# Mutations in a minibinder against threonylcarbamoyl-AMP synthase

The target was threonylcarbamoyl-AMP synthase from Bacteroidota.

Target sequence: MLLKIHPEDPPQRQINKIVEILNDGGIVIIPTDSVYAFAANPFNKSAVEKISRIKKIDFNKATFSFLGSNLSILSEYTKPIPNEIFRLMKSVLPGPYTFILPINNKIPKILENRRKTIGIRIPDNKIVHAIVDTIGHPIVSSSIKVNDQIGNEYISDPELIYEMYMDIVDAVIDGGPGGLIPSTIIDATGEIPVLVRKGAGPVNFLDLLDEGENI

Starting binder sequence: STKDVLEQIENIYNKYLKNPDYKKISELIEKLIKIIKEGKVEEKKEEYEEYIDELEELAKTAKLTKRNRRRLLIIIKLAKLILEEAEGYDDDDY

Modelled complex:
């Protein structure tokens, strides 16, 4: 189904319906503060497997993200975050950033890759915050990217996304036009953060690397 | 992306570490950059990893300023990320 949800004031009854779908092992396409993404309950193995099949993901090399509304909840699933990394995260989140962090044993086994890492996001998006606050734990996500044969890598229009995926997923949230630039990715495994992908989140990362003490 | 990561390696190297005082470090970084630019990281994986291992040892033992030691460690981390990307970690899925 295609469900239009107000991006600034999402009705709780619509959020409850999305959470019900996620808890039943459904796949939902969601808006973020960057590109649209597939989402699932991370504790539902069959839902995670379905995203992996849709995206042709090798689990040993998987690059899933956990979405949350605050660092306290997300940090329950990672190893202790070094102070320099924590300060950087607090300075830019909520925002269109993915921080790669090492996982702990609370991460479902199906999501464990060879590096034992996961992407951590707090999107600046009220629909996402309402979903994660209602479900009571992070949701797992993977960005929607189409192959080069159509000339566009990301799709902004949720109605076009619905037409492409309506037979594959259980719901699409229309939260308005999505971005076309994916999140900025920072590898935060260890004490030295490095830029992996320059995306929607602004960074003067070269200046940060030069001084090293300003993070 | 490999492009974003390589650009960072080159900028740090050219600004701070391309220097006669760091001859062995410079040679190893230039060998890494050459393999990356040729698109041969997977083909020359063992050679690439050996250069990383030599740089890690030099990060511990060479006469470097505190800031240049940190910069070398950053280049090493970036070089490892390029190897992981060549092994099929796809940053587009995050």
């Amino acid at each position: 189904m295609l469900l239009k949800i107000h991006p600034e004031d999402p009705p709780q009854r619509q959020i409850n319906k999305i959470v019900e779908i996620l808890n039943d092992g459904g796949i939902v396409i969601i808006p973020t503060d960057s590109v649209y993404a597939f989402a699932a309950n991370p504790f539902n193995k069959s839902a995670v497997e379905k995203i992996s099949r849709i995206k042709k993901i090798d689990f040993n090399k998987a690059t899933f993200s956990f979405l949350g509304s605050n660092l306290s909840i997300l940090s329950e699933y990672t190893k202790p975050i070094p102070n320099e990394i924590f300060r950087l995260m607090k300075s830019v989140l909520p925002g269109p950033y993915t921080f790669i962090l090492p996982i702990n044993n609370k991460i479902p086994k199906i999501l464990e890759n060879r590096r034992k890492t996961i992407g951590i996001r707090i999107p600046d998006n009220k629909i996402v915050h309402a979903i994660v606050d209602t479900i009571g734990h992070p949701i797992v996500s993977s960005s929607i990217k189409v192959n080069d044969q159509i000339g566009n890598e990301y799709i902004s229009d949720p109605e076009l996304i619905y037409e492409m995926y309506m037979d594959i997923v259980d719901a699409v949230i229309d939260g308005g036009p999505g971005g076309l630039i994916p999140s900025t990715i920072i590898d935060a495994t260890g004490e030295i953060p490095v830029l992996v992908r320059k995306g929607a989140g602004p960074v003067n990362f070269l200046d940060l690397l030069d001084e090293g003490e300003n993070i | 992306s490999t492009k974003d990561v390589l650009e960072q390696i080159e900028n740090i190297y050219n600004k701070y570490l391309k220097n006669p005082d760091y001859k062995k470090i410079s040679e190893l970084i230039e060998k890494l950059i050459k393999i990356i630019k040729e698109g041969k990281v997977e083909e020359k994986k063992e050679e690439y990893e050996e250069y990383i291992d030599e740089l890690e040892e030099l990060a511990k033992t060479a006469k470097l300023t505190k800031r240049n030691r940190r910069r070398l460690l950053i280049i090493i981390k970036l070089a490892k990320l390029i190897l992981e990307e060549a092994e099929g970690y796809d940053d587009d899925d995050y």

All structures and outcomes here were predicted by computation, and none was tested experimentally.

## Mutant 1

Given tyrosine in place of both Ser1 and Asp91, the binder's predicted binding stayed about level. At the N-terminus, Tyr1 traded a backbone hydrogen bond with target Val196 for packing against target Arg197. In the C-terminal tail, Tyr91 lay against target Ile100 and Val196, whereas the aspartate had touched Ile185. The mutations may have been neutral or may have cancelled out. The starting design remained the parent.

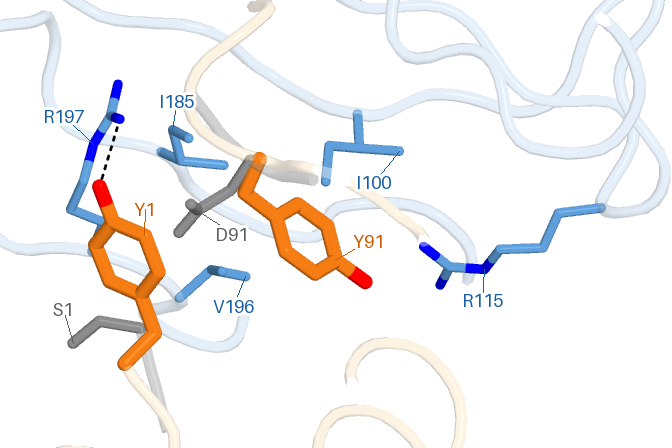
Tyrosine in place of Ser1 and Asp91, with old side chains gray, new ones orange, and target residues including Ile100, Val196 and Arg197 blue. Only one of the repeated predictions is pictured each time, with dashes for its possible hydrogen bonds; some don't hold up in repeat predictions, and the text doesn't count them.

## Mutant 2

With glutamate in place of the binder's last residue, Tyr94, predicted binding was greatly reduced. The tyrosine had nestled among target Thr63, Thr98, Ile100, Gly119 and Ile185. The mutant could not be placed reliably, but burying a charged side chain in that largely nonpolar pocket was probably costly.

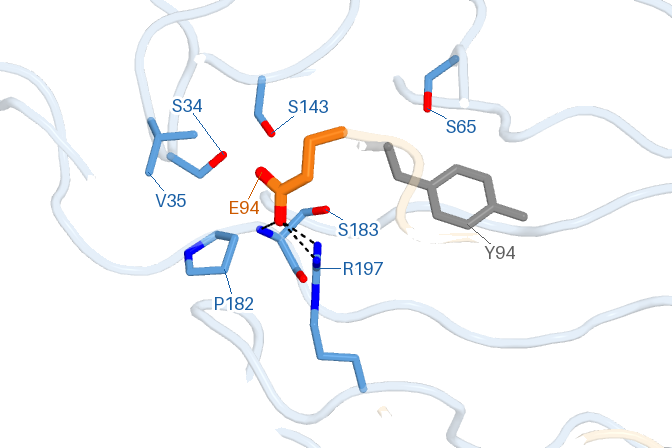
Glutamate in place of Tyr94, with target Ser65, Ser143 and Arg197.

## Mutant 3

The binder bearing isoleucine in place of Tyr94 was predicted to hold the target about as well as the parent, which was retained. Ile94 lost contact with target Gly119 and a backbone bond to Thr63, yet still met Thr63, Thr98, Ile100 and Ile185. The pocket apparently needed hydrophobic bulk more than an aromatic ring.

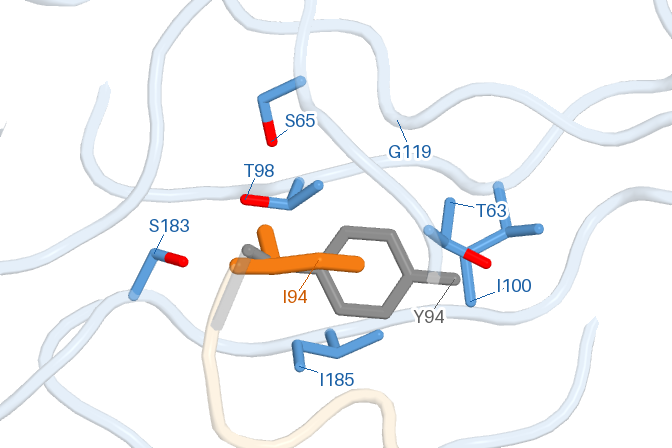
Isoleucine in place of Tyr94, with target Thr63, Thr98, Ile100 and Ile185.

## Mutant 4

Once the binder had histidine in place of Gln8 and leucine in place of Tyr89, the modelled complex was less stable. Gln8, in helix 1, had hydrogen-bonded to the backbone of target Leu195. Tyr89, in the tail, had bonded to the backbones of target Asn60 and Arg115 while resting against Lys61 and Arg115. No dependable arrangement emerged for the mutant, and either mutation could have been responsible.

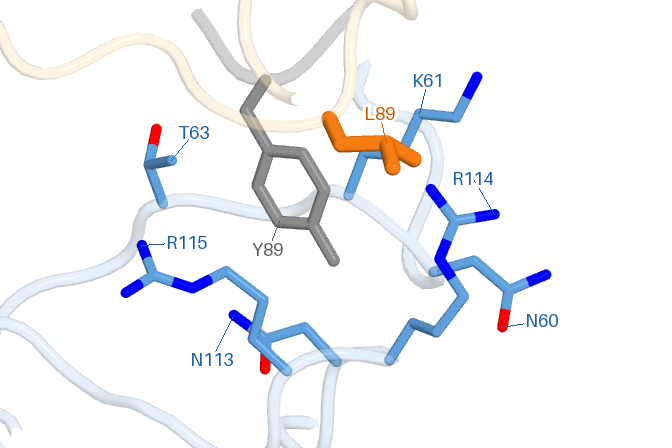
Leucine in place of Tyr89, overlaid on the parent's pose, with target Asn60, Lys61 and Arg115.

## Mutant 5

All told, the mutant with phenylalanine in place of Tyr94 was predicted to bind much like the parent, and it was not adopted. Phe94 preserved the tyrosine's contacts and added target Phe64, so the hydroxyl seemed dispensable.

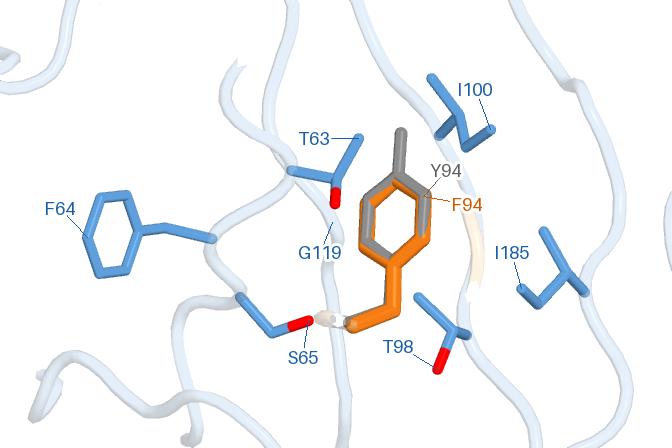
Phenylalanine in place of Tyr94, with target Thr63, Phe64, Ile100 and Ile185.

## Mutant 6

With phenylalanine in place of Asp91, the binder's predicted engagement with the target strengthened. The aspartate had touched target Ile185, whereas the ring lay against target Ile100, Arg115 and Val196. Covering this mostly hydrophobic patch plausibly outweighed the loss of a salt bridge between binder Asp92 and target Lys145. This mutant became the parent.

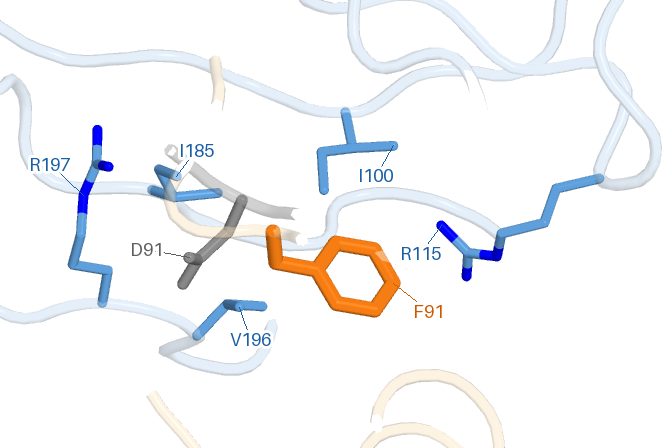
Phenylalanine in place of Asp91, with target Ile100, Arg115 and Val196.

## Mutant 7

Given asparagine in place of the binder's Asp90, predicted binding rose. The aspartate had only grazed target Thr63 and Lys145, while Asn90 made a backbone hydrogen bond with Thr63. Nearby, binder Asp92 recovered its salt bridge to target Lys145. Removing one charge may have let the acidic tail settle differently. Asn90 was carried forward alongside Phe91.

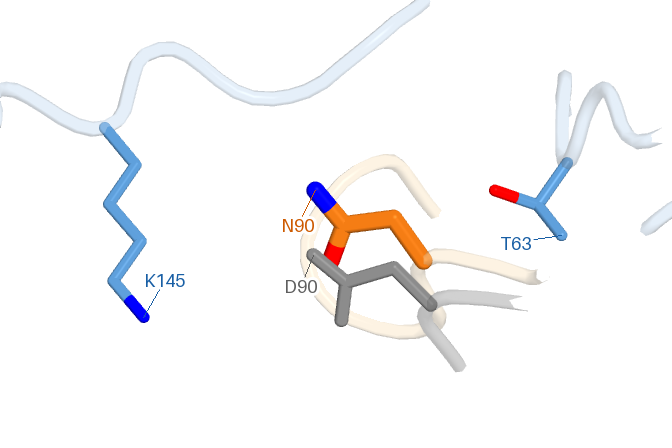
Asparagine in place of Asp90, with target Thr63 and Lys145.

## Mutant 8

With lysine in place of Arg70 and tyrosine in place of Leu78, both in binder helix 4, computed binding was sharply reduced. Arg70 had leaned on target Ile192 and Gly212, but lysine scarcely reached Ile192. Tyr78 kept the leucine's contact with target Val194 and bonded to the backbone of target Leu195, which binder Gln8 released. Lost packing at 70 or crowding at 78 could have explained the drop.

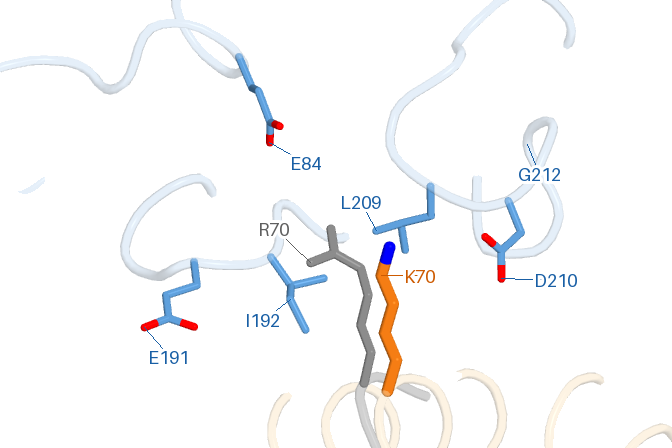
Lysine in place of Arg70, with target Glu84, Ile192 and Gly212.

## Mutant 9

The binder bearing glutamine in place of Phe91 was predicted to hold the target far less well than the parent. Gln91 still touched target Val196 and kept the backbone bond with Arg197, but lost Ile100, and binder Tyr94 came away from target Phe64. A flexible, polar amide was presumably a poor substitute for a ring on this greasy surface.

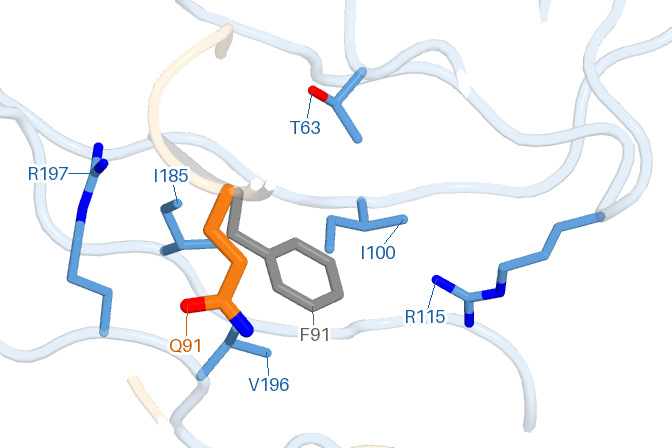
Glutamine in place of Phe91, with target Ile100, Val196 and Arg197.

## Mutant 10

When the binder took asparagine in place of Asp92, the modelled complex became less stable. Salt bridges to target Lys145 and Arg197 gave way to backbone hydrogen bonds with the same residues. Since the two side chains are similar in size, the negative charge was probably what mattered.

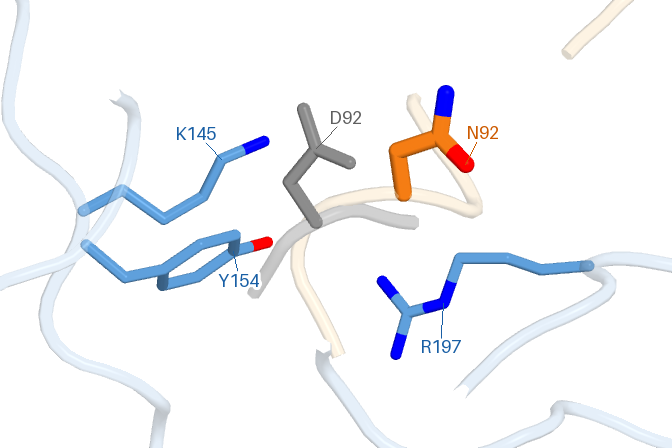
Asparagine in place of Asp92, with target Lys145, Tyr154 and Arg197.

## Mutant 11

Overall, the mutant with valine in place of Phe91 and glycine in place of Asp93 was predicted to bind more weakly. Val91 touched target Ile185 instead of Ile100 and Val196. Gly93 kept a backbone bond with target Ser143, but gave up the salt bridge to target Lys55 and packing against Ile57 and Thr63. Both mutations removed side-chain contacts, and their costs could not be separated.

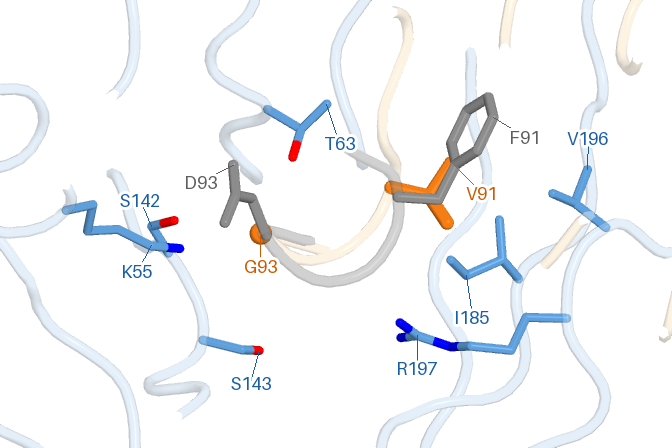
Valine in place of Phe91 and glycine in place of Asp93, with target Lys55, Ser143, Ile185 and Val196.

## Mutant 12

With leucine in place of Val5 and aspartate back in place of Asn90, the binder's predicted engagement grew stronger. Leu5, in helix 1, met target Val196 as valine had, while Asp90 only brushed target Thr63. Elsewhere, binder Arg67 and Arg70 gained salt bridges to target Glu211 and Glu84, respectively. Asparagine had earlier outperformed aspartate, so the larger leucine was a plausible cause, although it was never tested alone. Both mutations passed into the parent.

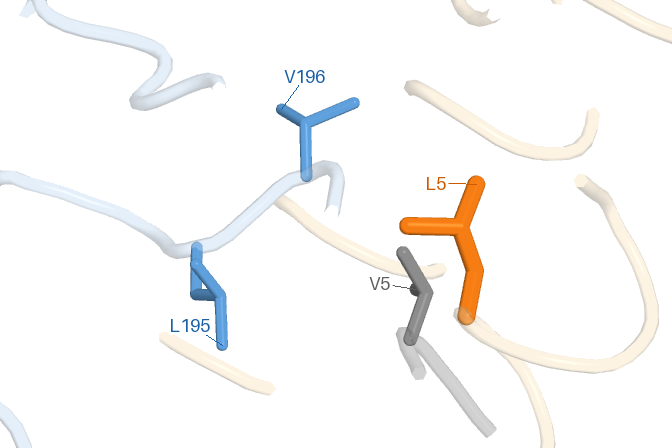
Leucine in place of Val5, with target Leu195 and Val196.

## Mutant 13

Given tryptophan in place of the binder's own Glu84, in helix 4, predicted binding increased. The glutamate had formed salt bridges with target Arg114 and Arg115, whereas the indole rested against target Arg115 and Thr117. Binder Glu87 took over the pairing with Arg115, and binder Leu81 reached target Val196, though Phe91 left target Ile100. Either the new packing or the removal of a charge near the acidic tail could have helped. Trp84 was kept.

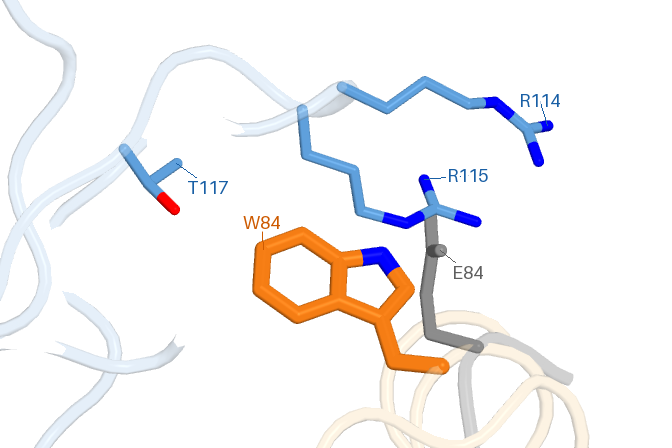
Tryptophan in place of binder Glu84, with target Arg114, Arg115 and Thr117.

## Mutant 14

With serine in place of the binder's Arg70, predicted binding was severely reduced. Arginine had both paired with target Glu84 and lain against target Ile192. Serine, short and uncharged, lost the salt bridge and hardly reached Ile192, suggesting that this position relied on arginine's length and charged tip.

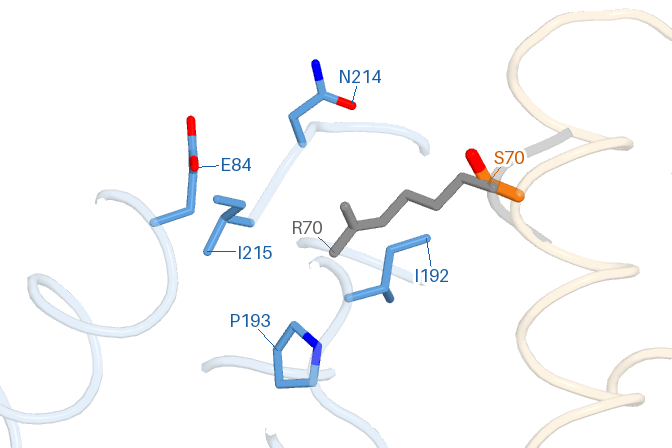
Serine in place of Arg70, with target Glu84, Ile192 and Pro193.

## Mutant 15

The binder bearing tryptophan in place of Leu78 and aspartate in place of Trp84 was expected to bind far worse than the parent. Trp78 retained target Val194, reached Leu208 and bonded to the Leu195 backbone, which binder Gln8 again let go. Asp84 exchanged the indole's packing for a salt bridge with target Arg115. The resemblance to mutant 8 suggested that large rings at 78 displaced Gln8, but the acid at 84 may also have hurt.

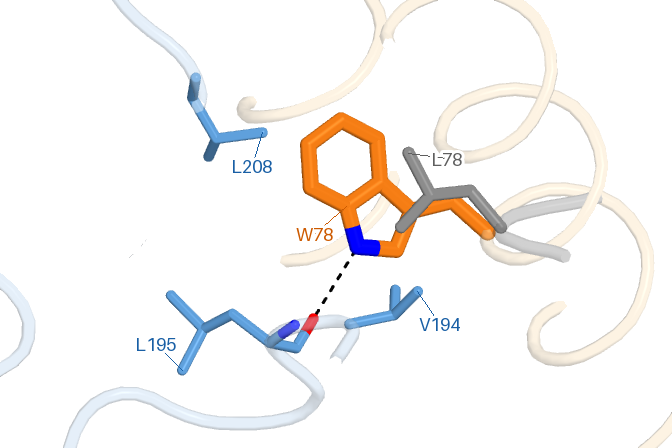
Tryptophan in place of Leu78, with target Val194, Leu195 and Leu208.

## Mutant 16

Once the binder acquired lysine in place of Arg67 and alanine in place of Trp84, the modelled complex was more stable. Arg67, in helix 4, had contacted target Gly212 and Glu213, which lysine merely skimmed. Ala84 still touched target Arg115 but no longer Thr117. These thinner contacts did not explain the gain, though the indole was evidently not essential. Both mutations were kept.

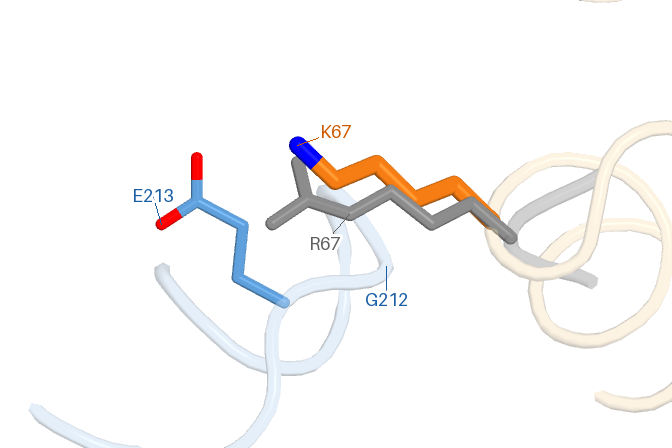
Lysine in place of Arg67, with target Gly212 and Glu213.

## The resulting design

Mutant 16 was the best overall, with far better predicted binding than the start and a confidently modelled interface. It carried leucine in place of Val5, lysine in place of Arg67, alanine in place of Glu84 and phenylalanine in place of Asp91.

Final binder sequence: STKDLLEQIENIYNKYLKNPDYKKISELIEKLIKIIKEGKVEEKKEEYEEYIDELEELAKTAKLTKKNRRRLLIIIKLAKLILAEAEGYDFDDY

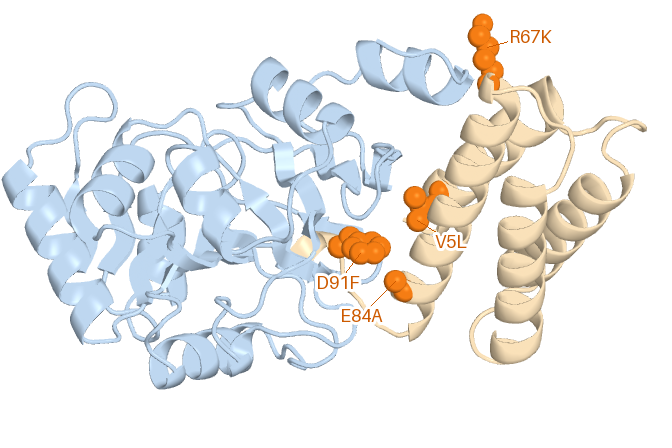
The whole final complex, with the target pale blue, the binder pale orange and side chains that differ from the start as orange spheres.

## What the target wanted from a binder

In the binder's tail, the predictions favored hydrophobic anchors flanking a pair of acids. Position 91 did best with phenylalanine near target Val196, and position 94 accepted tyrosine, phenylalanine or isoleucine. Between them, Asp92 supplied a negative charge for target Arg197. Keeping Asp93 for target Lys55, and Tyr89 against target Lys61 and Arg115, also looked preferable, although that evidence came from double mutants.

Along the binder's helices, the predictions favored arginine at 70, spanning target Glu84 and Ile192, and an uncharged residue at 84. In the best design, aliphatic side chains at 5, 73, 74, 78 and 81 covered target Ile192, Val194 and Val196, while Lys77 paired with target Asp187 and Gln8 bonded to target Leu195.

The predictions argued against glutamate at 94, a polar side chain such as glutamine or aspartate at 91, neutralizing Asp92 and shortening Arg70. Less certainly, they also disfavored a bulky aromatic residue at 78.